User: The target is the phage gp6-like head-tail connector protein from Bacillota: MALPEGLLDDVKNYVDMTWEDPESEKKLSGIIARGMAYINRIAGSEQDFTEEAKPRELLFDYVRYVRAGALDEYVKNYLPELLALQIDRKVERYADQQTPAE

The starting nanobody, numbered sequentially along its chain, is: EVQLVESGGGTVQPGGSLRLSCEVSGTIYEGYLIGWDRQAPGKQRELVATIATSGYTAYADSVKGRFAISRDKDKNTVYLEMNNLKPEDTAVYYCDVFDLLNTDPDADDSWGQGTQVTVSS

Co-folded model of the target and the binder:
Amino acid sequence: MALPEGLLDDVKNYVDMTWEDPESEKKLSGIIARGMAYINRIAGSEQDFTEEAKPRELLFDYVRYVRAGALDEYVKNYLPELLALQIDRKVERYADQQTPAE
Amino acid sequence: EVQLVESGGGTVQPGGSLRLSCEVSGTIYEGYLIGWDRQAPGKQRELVATIATSGYTAYADSVKGRFAISRDKDKNTVYLEMNNLKPEDTAVYYCDVFDLLNTDPDADDSWGQGTQVTVSS
């Protein structure tokens, strides 16, 4: 899945990735995609990671911690923010299967 | 593998109080959130309160100051004390478990059977 436009570059800047390296960028893109999925599951709906808001902040720090092998520390350190995101959760169902037109 | 058993629901007048209990069987791991959701007829399910194993709590704005969640570690029981109940609090209340360390995007919460709370006008 393609990342939102500009997100990869913004995360590269946040984690101080100063070298152009396609393999490192592919790895980073994978971590970003997993972080988006993780945060969406906590929030119960798809979040807008291009808007300057809490989901984006949580994503950027998710990436930083995962690159350091420290997801458990991320959860401990960001517990209040993750709970705030979850408590605003509404069950949004994407169970509506799109049936192609006849 | 946890089992959740809710109790304490009932019918009360507006302004009344109830205490819900959730008995949790099985191991509670670090990263678990134990919480209370509610669902009224025709409405989406909403999380109203949750407590982490560290003791940190969070509440929906609609219940802040009126509901209190707590945990008795010795009995593996989570309580929801509901005060100043309003007709809009009428719903089936579910105890759930959410694992913050589970990174599977398809993971589901564990849910109890639910307990009915009715606030008569």

Advisor: Both the structures and the verdicts on whether a mutation strengthens, weakens or maintains binding come from computation, not measurement.

User: What do Y59→W and F98→R do together in the nanobody?

Advisor: Predicted affinity falls sharply. In the starting design, CDR2's Y59 only grazes the target's I87, while CDR3's F98 rests against the target's R41 and I42. The variant has no reliable pose. A positive charge beside R41 could be repulsive, but the two mutations cannot be separated here.

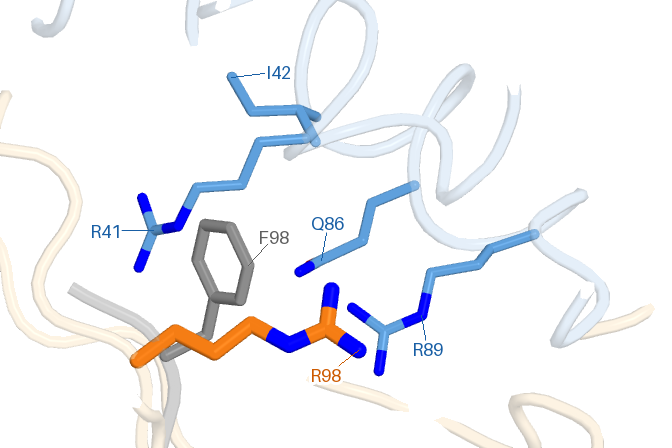
F98→R is overlaid on the earlier pose near R41, I42, Q86 and R89, with the old side chain gray, the new one orange and target residues blue. These views use one predicted model apiece and draw its polar contacts as dashes; only those that persist from model to model count as bonds in the text.

User: What about F98→E alone?

Advisor: It is strongly disfavored by the calculation, again without a dependable pose. Glutamate might seem a partner for the target's R41, but it cannot replace the ring's nonpolar contact with I42. Position 98 appears to need a hydrophobic side chain.

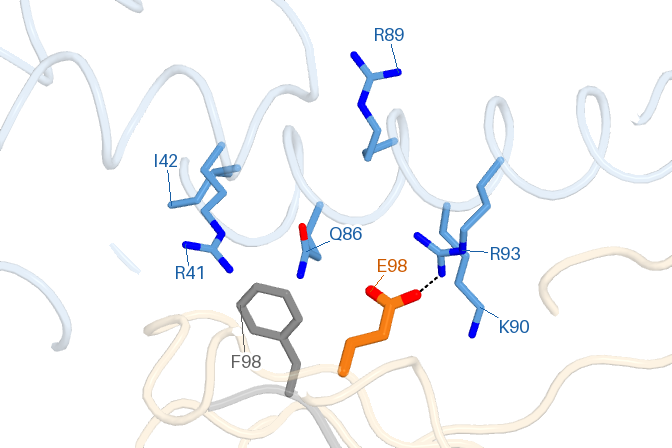
F98→E is shown with target residues R41, I42, Q86, R89, K90 and R93.

User: How does L33→D with L101→F fare?

Advisor: Predicted affinity is lower. Position 33 in CDR1 still touches the target's L83, and position 101 in CDR3 still meets its D72 and V75. With the partners unchanged, the cost may lie in setting a charge against a leucine, in fitting a bulkier ring, or in both.

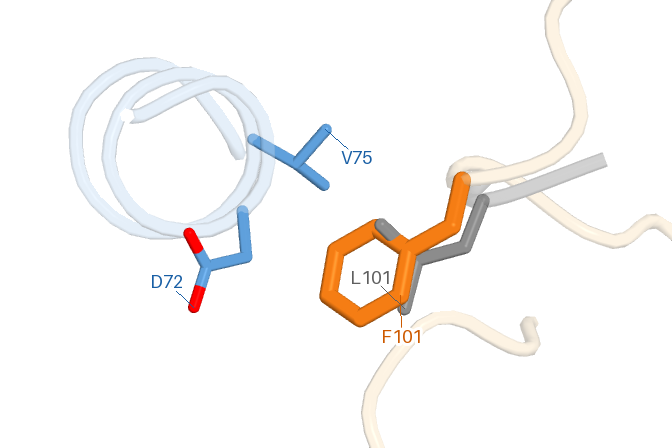
L101→F is shown beside the target's D72 and V75.

User: And L100→A?

Advisor: That variant is far inferior by the score. L100 in CDR3 lies against the target's I42 and V75 and makes a backbone hydrogen bond with its Y38. Alanine could in principle keep that bond, yet no trustworthy pose emerges, which suggests that the leucine side chain anchors the loop.

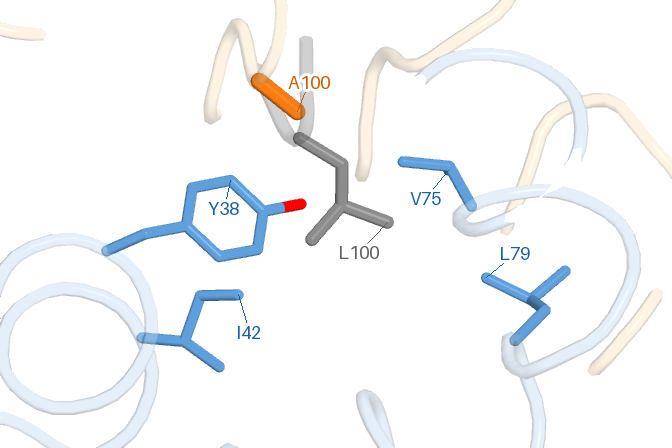
L100→A is overlaid on the earlier pose among the target's Y38, I42, V75 and L79.

User: What happens with A52→D and N102→M?

Advisor: Predicted affinity drops steeply, and the nanobody cannot be placed with confidence. In the baseline, CDR2's A52 sits against the target's L79, and CDR3's N102 has a backbone hydrogen bond with its R41. Aspartate brings charge to a greasy spot and methionine might disturb the loop, so either could be responsible.

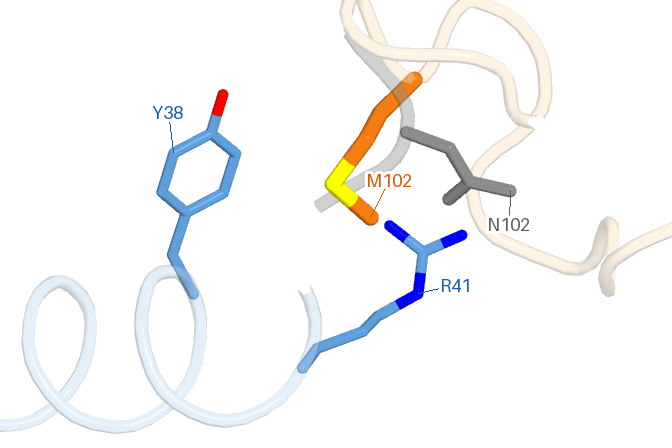
N102→M is overlaid on the earlier pose near the target's Y38 and R41.

User: What does T103→D do?

Advisor: Predicted affinity rises, and this variant becomes the baseline. The threonine in CDR3 only brushes the target's Y38 and L71. With a shift in the pose, aspartate settles against both, forms a salt bridge with the target's R34 and hydrogen-bonds to its Y62. The charge probably pays off because it has both a positive partner and a hydrogen-bond donor within reach.

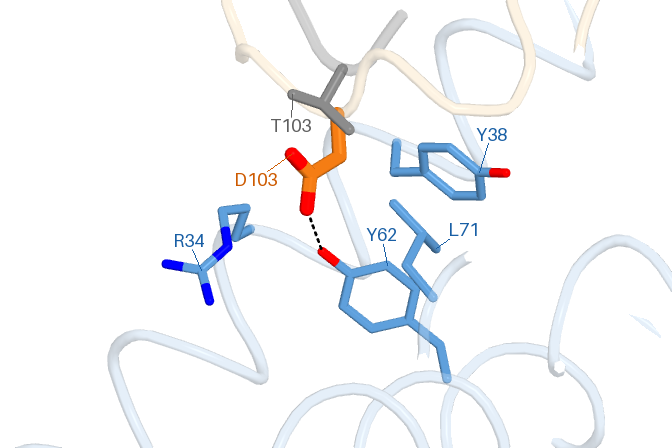
T103→D is shown with the target's R34, Y38, Y62 and L71.

User: On that baseline, what about L100→G with N102→A?

Advisor: The pair is heavily disfavored by the calculation and yields no credible pose. Glycine removes the side chain that met the target's I42 and V75, and both positions had backbone hydrogen bonds, with its Y38 and R41 respectively. The earlier alanine result suggests that losing L100 could be enough, leaving the effect of N102→A unknown.

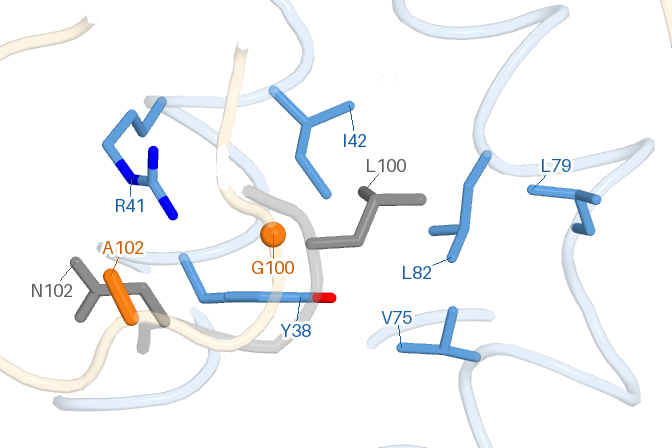
L100→G and N102→A are overlaid on the earlier pose with the target's Y38, R41, I42, V75, L79 and L82.

User: How about Y56→L with D96→Q?

Advisor: Predicted affinity is higher, so both mutations join the baseline. In CDR2, leucine covers the same target residues as tyrosine did, L79, P80 and L83, a nonpolar patch that plausibly suits an aliphatic side chain. Position 96 in CDR3 has no persistent target contact before or after, and the nanobody's D99 loses a backbone hydrogen bond with the target's R41. The contacts do not reveal which mutation supplies the gain.

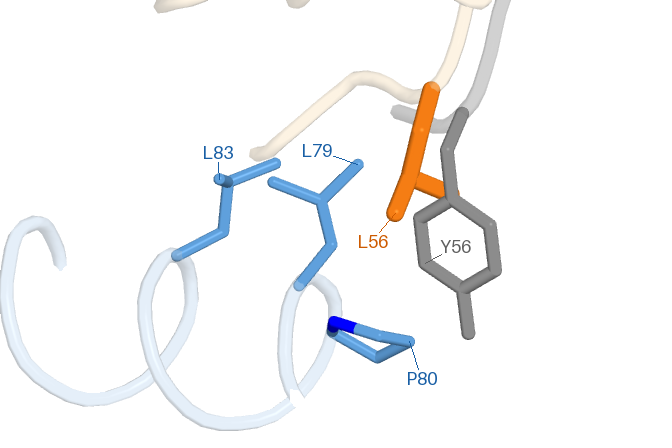
Y56→L is shown against the target's L79, P80 and L83.

User: What follows from D103→G?

Advisor: A large fall in predicted affinity. The aspartate has a salt bridge and a backbone hydrogen bond with the target's R34, hydrogen-bonds to Y62, and nestles among Y38, Y62 and L71. Glycine keeps only a faint touch on Y38, and the nanobody's P105 trades the target's R34 for A37. This supports the aspartate as an anchor.

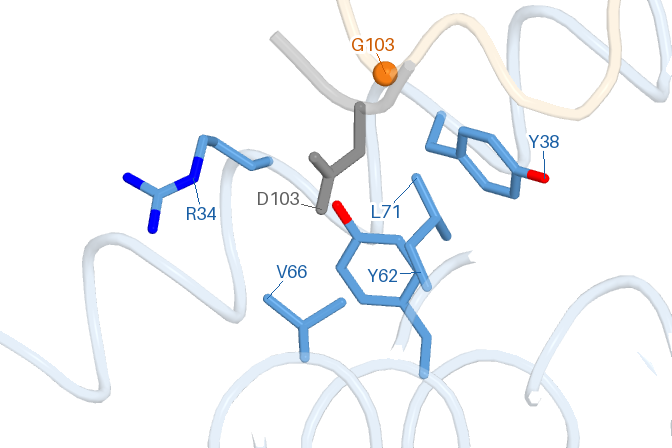
D103→G is shown with the target's R34, Y38, Y62, V66 and L71.

User: And D109→M?

Advisor: Predicted affinity is essentially unchanged, and the baseline keeps D109. This CDR3 aspartate pairs with the target's R89 in the starting design and with R41 in the current baseline, whereas methionine finds no lasting partner. A salt bridge that changes partners so readily may contribute little.

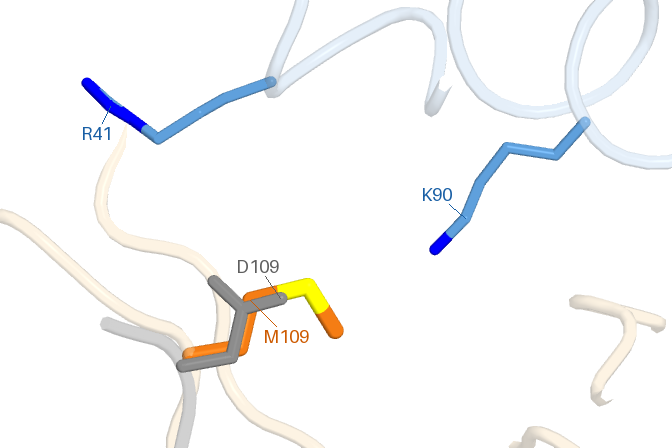
D109→M is shown near the target's R41 and K90.

User: What does L33→I do?

Advisor: It is inferior by the score. Isoleucine touches the target's L83 just as leucine does, and the nanobody's D99 regains its backbone hydrogen bond with the target's R41. These contacts do not account for the loss, though branching nearer the backbone may fit less well.

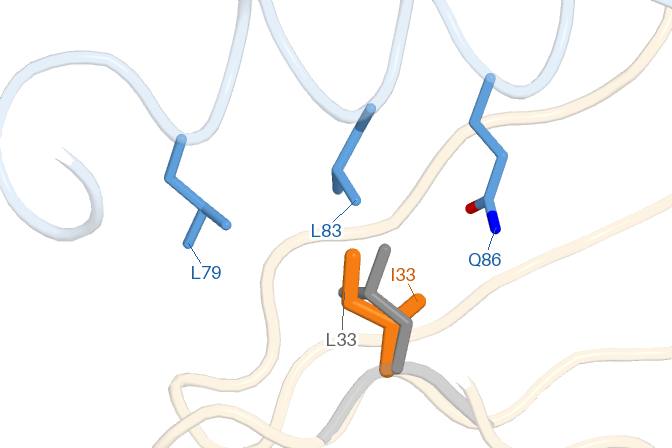
L33→I is shown with the target's L79, L83 and Q86.

User: What about D99→Y with D109→Y?

Advisor: Predicted affinity is much lower. In CDR3, D99 just skims the target's R41, and Y99 has no stable contact. Y109 gives up the R41 salt bridge, but hydrogen-bonds to the target's Q86 and the backbone of I42, and leans on R89. Elsewhere, the nanobody's D104 gains a backbone hydrogen bond with R41, while D103 loses its packing against the target's Y38 and Y62, and P105 leaves R34. Disturbance around D103 may outweigh the new bonds, although neither mutation is isolated.

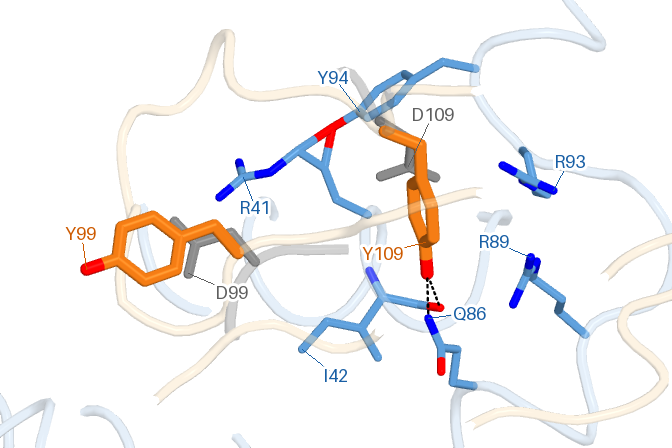
D109→Y and D99→Y are shown with the old binder overlaid on the new pose, near the target's R41, I42, Q86, R89, R93 and Y94.

User: How does L33→F fare?

Advisor: The calculation strongly disfavors it. The ring extends beyond the target's L83 to L79, L82 and Q86. The nanobody's Q44 also reaches the target's Q97, its T50 meets L83, and its D99 forms the backbone hydrogen bond with R41. Broader contact does not guarantee a better fit, and the ring may crowd a space suited to leucine.

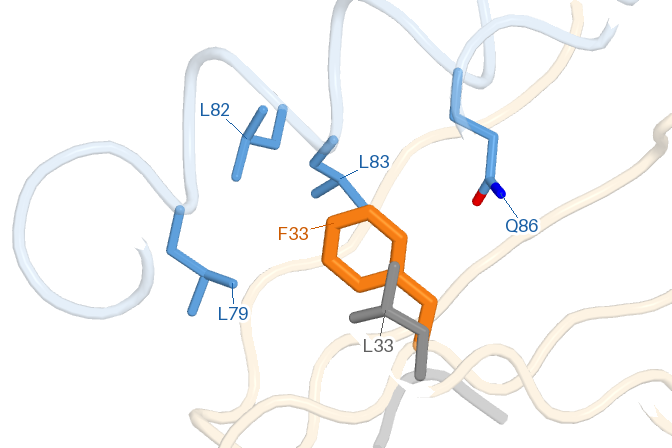
L33→F is shown among the target's L79, L82, L83 and Q86.

User: And L100→H with L101→K?

Advisor: Predicted affinity falls a long way, with no convincing pose. In the baseline, L100 contacts the target's I42 and V75, and L101 its L71, D72 and V75. Lysine could conceivably pair with D72, but both replacements bring polar groups to a mostly hydrophobic surface, a likely source of the loss.

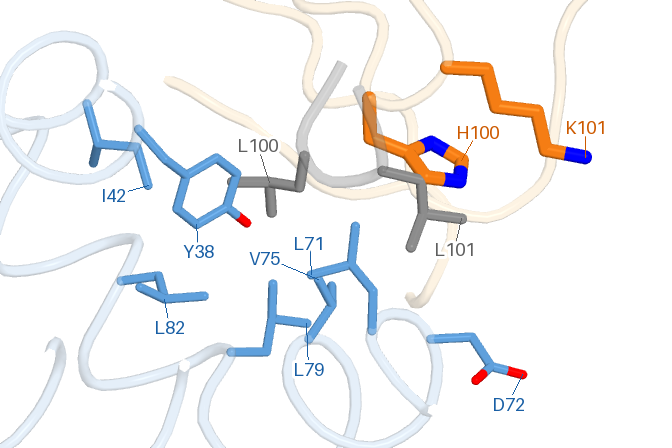
L100→H and L101→K are overlaid on the earlier pose with the target's Y38, I42, L71, D72, V75, L79 and L82.

User: What do I34→V and F98→L do?

Advisor: This variant is superior by the score and becomes the baseline. Position 34 in CDR1 makes no sustained target contact with either residue. L98 keeps the contact with the target's I42 but lets go of R41, and D109 loses its R41 salt bridge. Meanwhile, the nanobody's L33 reaches the target's Q86, and its T50 meets L83 and hydrogen-bonds to Q86. A smaller hydrophobic residue at 98 may let this face settle closer, but I34→V could also contribute.

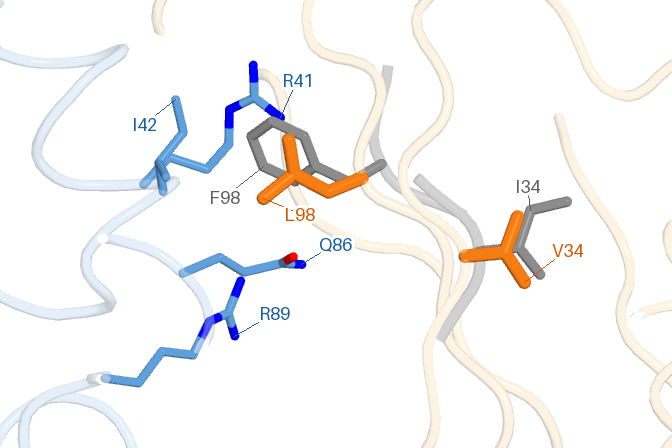
F98→L and I34→V are shown with the target's R41, I42, Q86 and R89.

User: What about L33→V with L100→I?

Advisor: Predicted affinity is far lower. V33 keeps the target's L83 but loses Q86. I100 preserves leucine's contacts with the target's I42, V75 and L82, and the backbone hydrogen bond with Y38. The nanobody's L101 loses the target's L71, its T50 gains I87, and its D37 replaces D109 in a salt bridge with R89. Both new side chains branch close to the backbone, which may spoil the fit, but their shares of the loss are unknown.

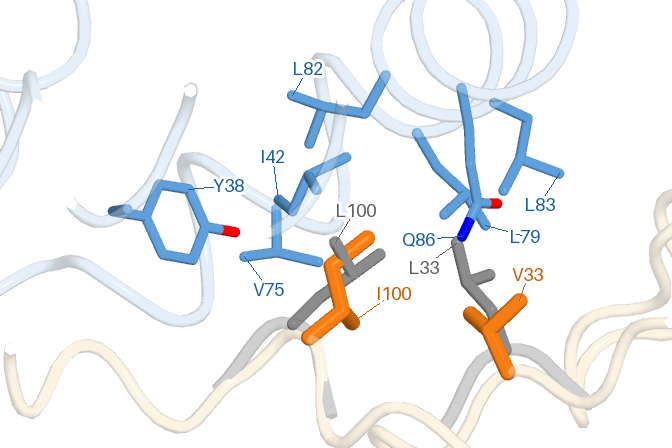
L100→I and L33→V are shown with the target's Y38, I42, V75, L79, L82, L83 and Q86.

User: Which design comes out best overall?

Advisor: The one carrying I34→V, Y56→L, D96→Q, F98→L and T103→D. Its predicted affinity is far higher than the starting design's, and its interface is modelled with confidence. Its sequence is: EVQLVESGGGTVQPGGSLRLSCEVSGTIYEGYLVGWDRQAPGKQRELVATIATSGLTAYADSVKGRFAISRDKDKNTVYLEMNNLKPEDTAVYYCQVLDLLNDDPDADDSWGQGTQVTVSS

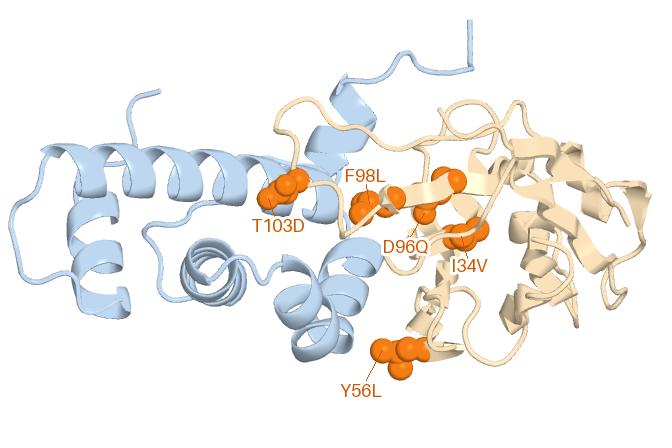
The final complex is shown with the target pale blue, the nanobody pale orange and side chains that differ from the start as orange spheres.

User: What does this target want from a binder?

Advisor: The predictions favor close-fitting hydrophobic side chains along its helices, plus a well-placed negative charge. In CDR3, L98, L100 and L101 cover the target's I42, L71, V75 and L82, with backbone hydrogen bonds from positions 100 and 102 to its Y38 and R41. Aspartate at 103, engaging the target's R34 and Y62, is the clearest single gain.

On the target's L79, P80, L83, Q86 and I87, the favored design sets L33, framework L47, A52, L56 and A58, with T50 hydrogen-bonding to Q86. Leucine is preferred over every alternative tried at 33 and 100, although some were tried only in pairs. The salt bridge at 109 appears dispensable.

The calculations argue against charge at 98, trimming the side chains at 100 or 103, and isoleucine or phenylalanine at 33. Less directly, they also discourage polar or charged groups at 33, 52, 100 and 101, which face the target's hydrophobic surface.